Researcher: The target is a shikimate kinase from an Acidobacteriota bacterium: MTRTKDGHLFLVGFMGSGKSTVAALLAARTGRPCVELDEEIEKRTGRSIADLFSRDGEEKFRQIEARALAGLEQAPPSIVATGGGAFLEVANRQRMRALGRTVWLDVPLEDARCRVGGGSGRPMWRDGDPVAFRAFFERRRATYALADRRVPTRKTPETVADEIFDCFERFFD

The starting design is an 80-residue minibinder: EFIPLSAFSPKHRKQVLELAKKLGGDSPENIHYAKAYLARQDPDFADRFYEIAEYFGIYFREEDIERALRKFEEVERRNQ

Structure prediction before any mutation:
Amino acid sequence: MTRTKDGHLFLVGFMGSGKSTVAALLAARTGRPCVELDEEIEKRTGRSIADLFSRDGEEKFRQIEARALAGLEQAPPSIVATGGGAFLEVANRQRMRALGRTVWLDVPLEDARCRVGGGSGRPMWRDGDPVAFRAFFERRRATYALADRRVPTRKTPETVADEIFDCFERFFD
Amino acid sequence: EFIPLSAFSPKHRKQVLELAKKLGGDSPENIHYAKAYLARQDPDFADRFYEIAEYFGIYFREEDIERALRKFEEVERRNQ
């Protein structure tokens, strides 16, 4: 008998979707560890992810990312916040589904643009190319839709965490 | 440009360098506009570029894209 209650819960979604905040709230509510996948990668390598791309290139980064995910097999059931690109890799999606369940934090286009470009902290898209941003966003949405569950994020992070908890109630029992 | 070509796959590096050659060579300026142009022309490159850019905090400004399009339009005109 395979119990889904003993697996990880992976949060996937676009930047600005609140993955880290919601993961921390769920971890606190469930008593499960909170894992930030990008931070695990940085801890394992001693380098920022930008440095990893600059020095080692995309292929090596993806190998390191896949190994960090594989290492979660040895970890207790955790709430895992993933980087925006981790779910795009087929092997990573297969691993996440083998190790637990995936939840897509679905942020609306305009909110993602505001949180990243128009708000504080991430000016990347405020003055950026709106055509390229929309295309990038829509391609990401098509892949995130492969997650086990979709949760819209036009509400407080606490409400989002409550919805995920309710959706997966038996998973956390 | 703050994102070095080494951050990209060999395939994408080759595509960017070929485009830069059409602008006259692999100067930093030509590479910058080649990336901007390729991001508009190739969805696979755009997807990877913007993921990597997130970690660097770097993006193409709308005016850079427009300038890149004009530069490559001029190249096409000259090759008639």

How does it sit?

Modeller: Its third helix supplies most of the interface, setting aromatic side chains against the target's Phe53, Trp125 and Phe136 and charged ones against the target's Glu58, Arg62, Arg139 and Arg140. An early loop and the fourth helix flank it. All structures and binding effects here are computed estimates, untested by experiment.

Researcher: The first step swaps E54D and E62Y. Binder Glu54 touches target Met15, and binder Glu62 shares a backbone hydrogen bond with target Asp127.

Modeller: Affinity is expected to stay about the same, so the start remains the incumbent, our best so far. Both contacts survive, and a backbone bond need not depend on the side chain.

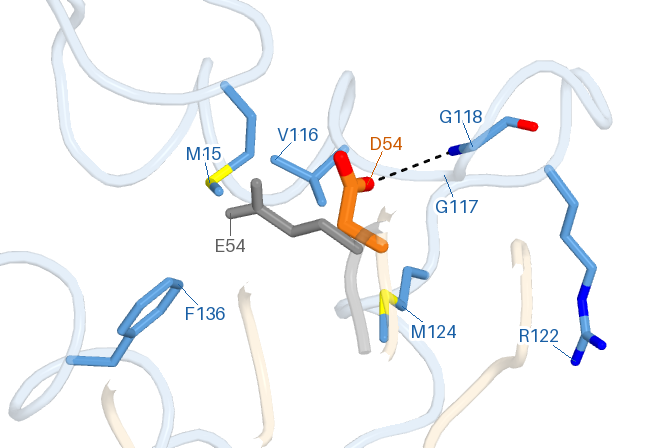
E54D near target Met15 and Met124, with the old side chain gray, the new one orange and target residues blue. The close-ups each come from a single predicted structure, whose polar contacts are dashed; the text follows the consensus of the predictions, so the two can differ.

Researcher: What about P4N and A7W? In the early loop, Pro4 touches target Ser54, while Ala7 meets target Phe53 and bonds backbone to backbone with target Glu58.

Modeller: This is expected to be a much weaker binder, with no reliable placement. Tryptophan may crowd the close approach, or the loop may need proline's rigidity.

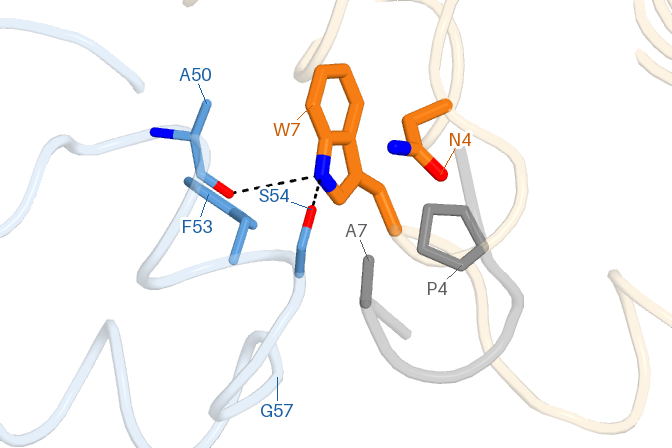
A7W and P4N near target Phe53 and Ser54.

Researcher: Take D47M, R48N and E51Q on the third helix. Asp47 forms a salt bridge with target Arg140, Arg48 with target Glu58 and Glu89, and Glu51 with target Arg62.

Modeller: They are expected to reduce affinity sharply. The docking becomes uncertain, plausibly because neutral side chains cannot replace those charge pairs.

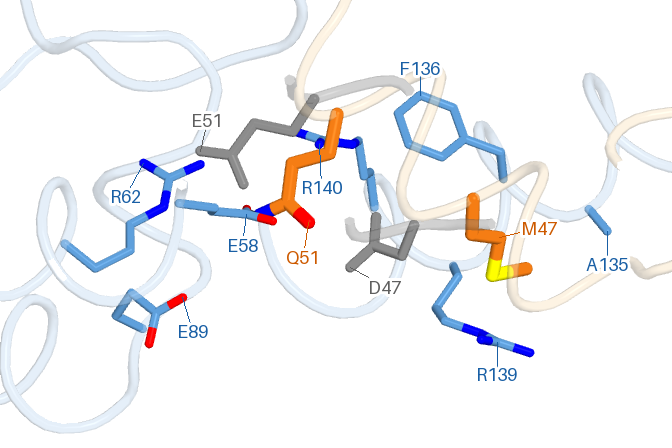
E51Q and D47M near target Arg62 and Arg140.

Researcher: And Y50H, E51D and F56W? Tyr50 lies against the target's Trp125, Ala132 and Phe136, Glu51 pairs with its Arg62, and Phe56 covers its Ala50.

Modeller: A far weaker binder is expected, and no clear arrangement emerges. Histidine offers less nonpolar surface and tryptophan needs more room, but the swaps cannot be separated.

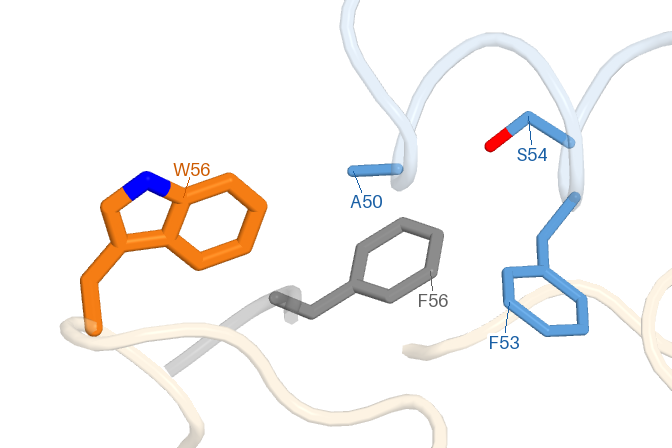
F56W, laid onto the earlier design's pose, near target Ala50, Phe53 and Ser54.

Researcher: Consider S9R, P43M and F56L. Ser9 grazes target Glu58, Pro43 rests on target Arg139, and Phe56 on target Ala50.

Modeller: These are expected to reduce affinity. Arg9 pairs with the target's Glu58 and Glu89 but nears its positive Arg62. Met43 shifts to target Ala135, Leu56 keeps its contact, and binder Ala7 loses target Phe53. Poorer packing may outweigh the added salt bridges.

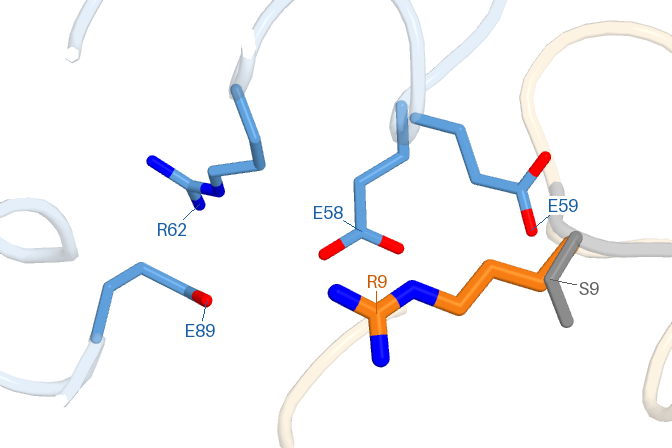
S9R near target Glu58, Arg62 and Glu89.

Researcher: How about L5V and E62K? Leu5 has no lasting target contact, and Glu62 has its backbone bond to target Asp127.

Modeller: The result is expected to be a stronger binder and becomes the incumbent. Lys62 only brushes target Asp127, but binder Pro10 now reaches target Glu59, and binder Glu51 bonds to the backbone of target Gly85. A positive charge may suit this acidic target loop, though Val5 could contribute indirectly.

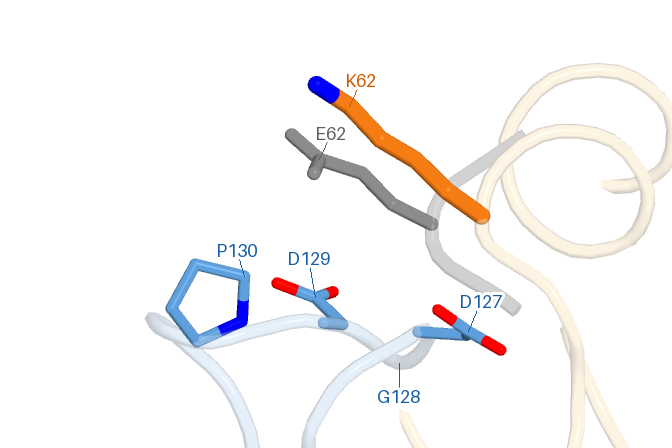
E62K near target Asp127 and Asp129.

Researcher: Now D47Q, E51V and E54I. Asp47 engages target Phe136 and Arg140, Glu51 binds target Arg62, Arg140 and Gly85, and Glu54 touches target Met15.

Modeller: Expect a weaker binder. All three replacements still touch the target, but the salt bridges from positions 47 and 51 vanish, probably leaving its arginines poorly compensated.

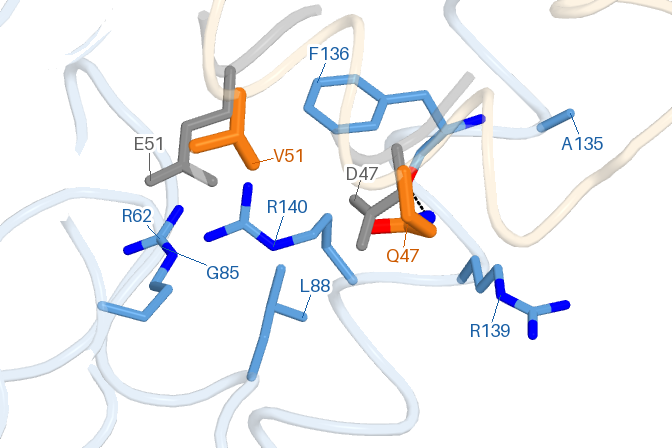
E51V and D47Q near target Arg62, Gly85 and Arg140.

Researcher: What of A7D and F56Q? Both old residues touch target Phe53; Ala7 also bonds to target Glu58, and Phe56 covers target Ala50.

Modeller: The pair is expected to reduce affinity greatly, leaving the binder's position unresolved. Polar groups probably suit this hydrophobic patch badly.

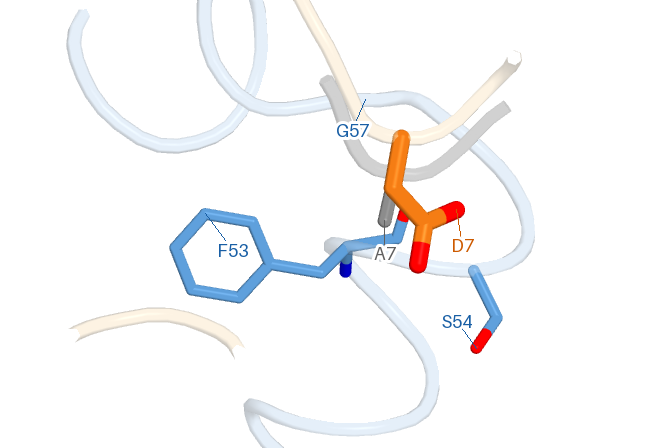
A7D near target Phe53, Ser54 and Gly57.

Researcher: Then F2H, P10K and E51D? Phe2 makes no regular contact, Pro10 touches target Glu59, and Glu51 holds target Arg62, Arg140 and Gly85.

Modeller: Together they are expected to enhance affinity, giving a new incumbent. His2 stays clear of the target, and Lys10 makes a backbone hydrogen bond with target Glu59. Asp51 keeps its partners and also nestles against target Arg140, so the shorter acid may fit more snugly. That shifts suspicion toward its earlier companions, Y50H and F56W.

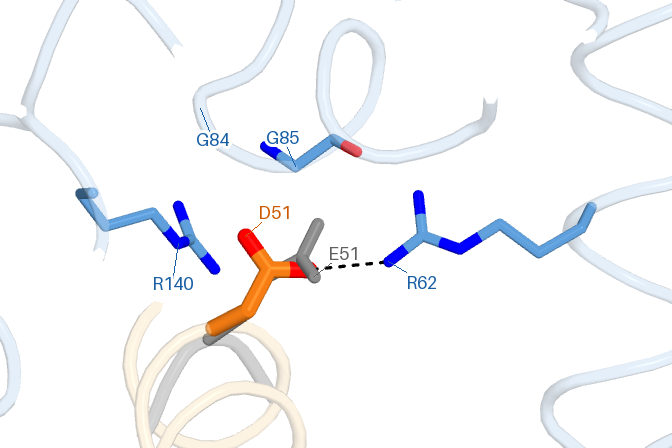
E51D near target Arg62, Gly85 and Arg140.

Researcher: Take A7L, R48K and Y59V. Ala7 meets target Phe53 and Glu58, Arg48 engages target Glu58, Leu88 and Glu89, and Tyr59 lies on target Met124 and Trp125.

Modeller: A much weaker binder is expected, without a dependable docking. Lysine keeps the charge but may not span two acids as arginine does. Crowding at 7 or losing the ring at 59 could matter as much.

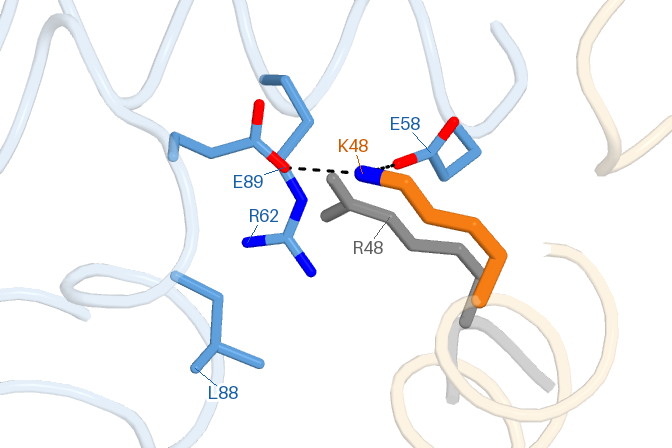
R48K near target Glu58, Leu88 and Glu89.

Researcher: And I52Y with R61K? Ile52 sits against target Phe53, while Arg61 skims target Asp127.

Modeller: This step is expected to reduce affinity substantially. Tyr52 keeps the contact and adds a hydrogen bond to target Glu58, Lys61 still skims, and binder Asp51 loses its close fit against target Arg140. Those small changes hardly explain the drop.

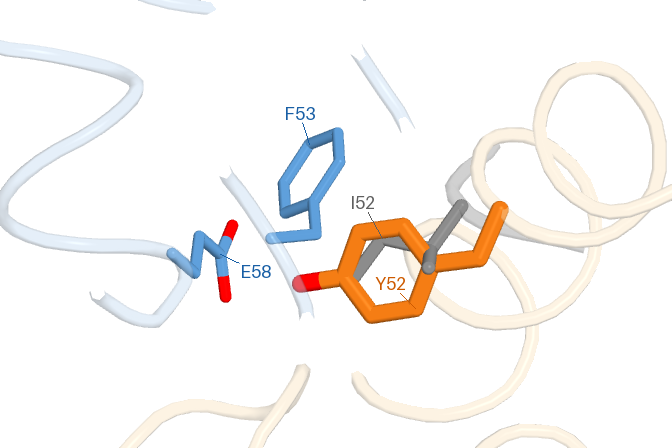
I52Y near target Phe53 and Glu58.

Researcher: What about I52V and K62P? Ile52 touches target Phe53, and in this incumbent Lys62 has the backbone bond to target Asp127.

Modeller: The design is expected to be a far weaker binder. Both positions stay in contact, but the bond disappears. Proline lacks an amide hydrogen and restricts the backbone, making it the likelier cause.

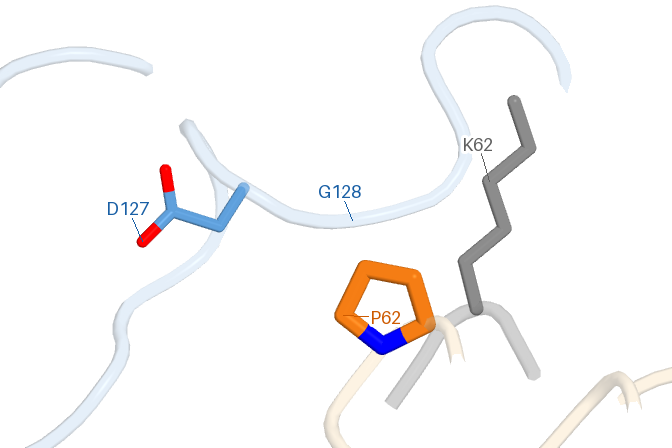
K62P near target Asp127 and Gly128.

Researcher: Consider E18K, Y50F and I65V. Glu18 has no steady partner, Tyr50 meets target Trp125, Ala132 and Phe136, and Ile65 touches target Asp129.

Modeller: Little change in affinity is expected, and the incumbent stands. Phe50 keeps those contacts and adds target Phe133, while Val65 keeps its partner. The hydroxyl at 50 seems dispensable.

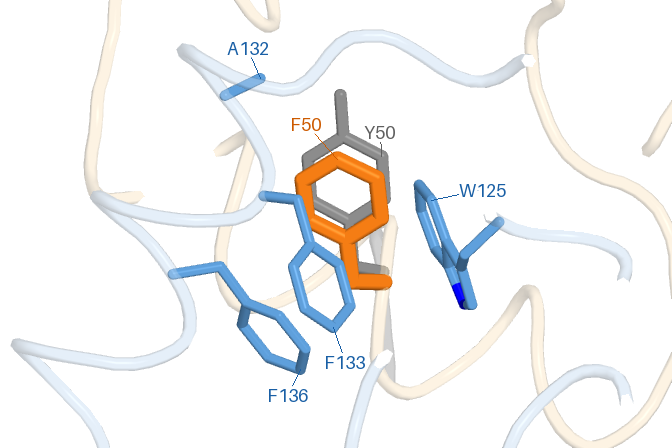
Y50F near target Trp125, Ala132, Phe133 and Phe136.

Researcher: How do F8R, R48E and F60V fare? Phe8 grazes the target around Glu58, Arg48 bridges its Glu58 and Glu89, and Phe60 brushes its Asp127 and Gly128.

Modeller: They are expected to reduce affinity severely, and no credible pose remains. Glu48 would face two acids, so repulsion is likely, though losing two phenylalanines may also unsettle the binder's fold.

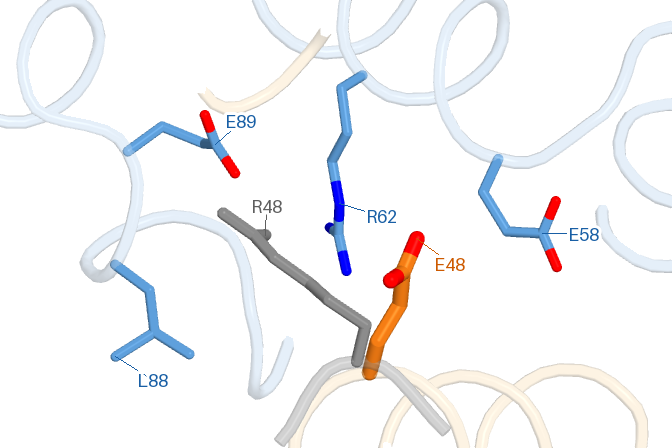
R48E near target Glu58, Arg62 and Glu89.

Researcher: Now F8Y and I52K. Phe8 lightly touches target Gly57, Glu58 and Glu59, and Ile52 rests on target Phe53.

Modeller: This is expected to be an equally strong binder, roughly, so the incumbent stays. Tyr8 remains peripheral. Lys52 still touches target Phe53 and pairs with target Glu58, and binder Arg61 pairs with target Asp127. Binder Arg48 loses its close fit against target Glu58, perhaps offsetting those gains.

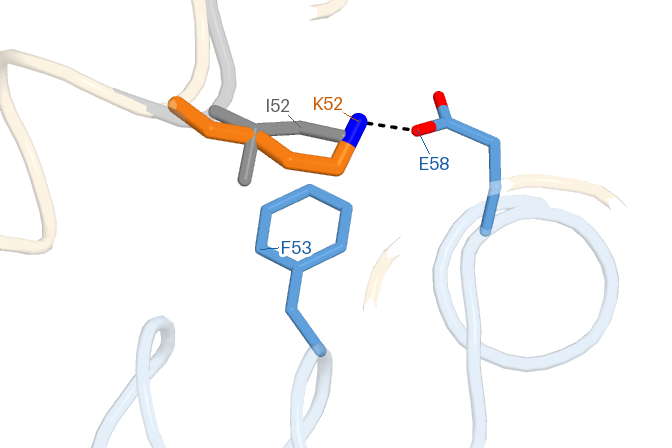
I52K near target Phe53 and Glu58.

Researcher: And S9K with Y55R? Ser9 brushes target Glu58 and Glu59. Tyr55 hydrogen-bonds to target Asp38 and leans on target Ile49 and Phe53.

Modeller: These swaps are expected to reduce affinity. Lys9 contacts both glutamates more fully. Arg55 forms a salt bridge with target Asp38 but approaches target Arg62, and its charge may suit the nonpolar surroundings less than a ring does.

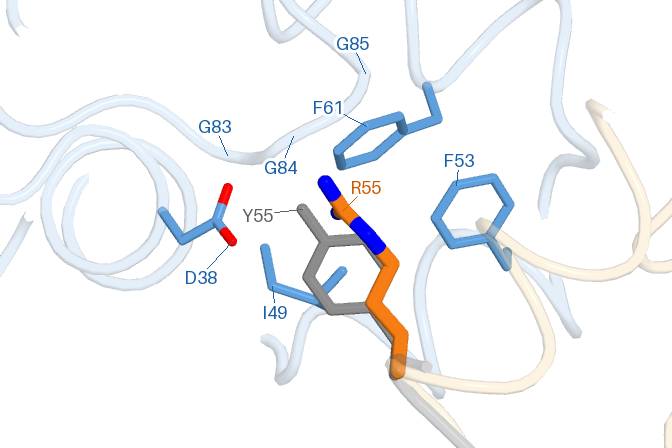
Y55R near target Asp38, Ile49, Phe53 and Phe61.

Researcher: What about D26T, Y50F and F56H? Asp26 has no regular contact, Tyr50 meets target Trp125, Ala132 and Phe136, and Phe56 covers target Ala50 and Phe53.

Modeller: A far weaker binder is expected. Phe50 trades target Ala132 for Met124. His56 hydrogen-bonds to target Ala50 and Ser54 but loses target Phe53. Since Y50F was tolerated before, the lost hydrophobic cover at 56 is the leading suspect.

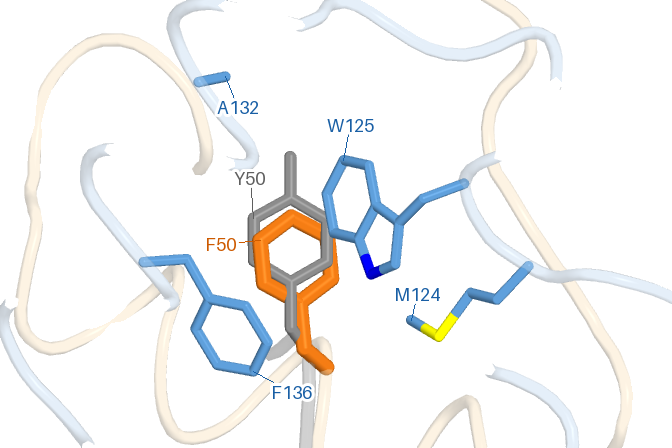
Y50F near target Met124, Trp125, Ala132 and Phe136.

Researcher: Which design is best overall?

Modeller: The one carrying L5V and E62K plus F2H, P10K and E51D. It has a confidently modelled interface and is expected to be a much stronger binder than the start: EHIPVSAFSKKHRKQVLELAKKLGGDSPENIHYAKAYLARQDPDFADRFYDIAEYFGIYFRKEDIERALRKFEEVERRNQ

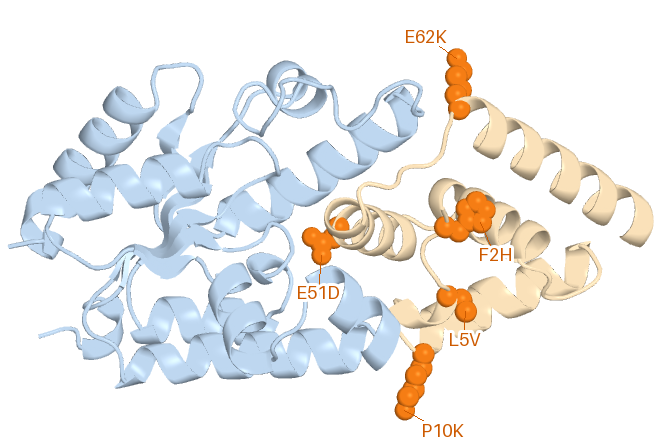
The final complex, target pale blue and binder pale orange, with side chains that differ from the start as orange spheres.

Researcher: What does this target want from a binder?

Modeller: The predictions favor acids at binder positions 47 and 51, facing target Arg140 and Arg62, and arginine at 48 between target Glu58 and Glu89. They favor tyrosine or phenylalanine at 50 against target Trp125 and Phe136, tyrosine at 55 and phenylalanine at 56 around target Phe53, and a small residue at 7. Position 62 seems to need a backbone free to bond with target Asp127, and lysine suits it.

They disfavor neutralizing or reversing the central charges, bulk or charge at 7, polar side chains at 56 and proline at 62. Every step combines swaps, so these preferences are inferences, and extra salt bridges or hydrogen bonds alone do not ensure better predicted affinity.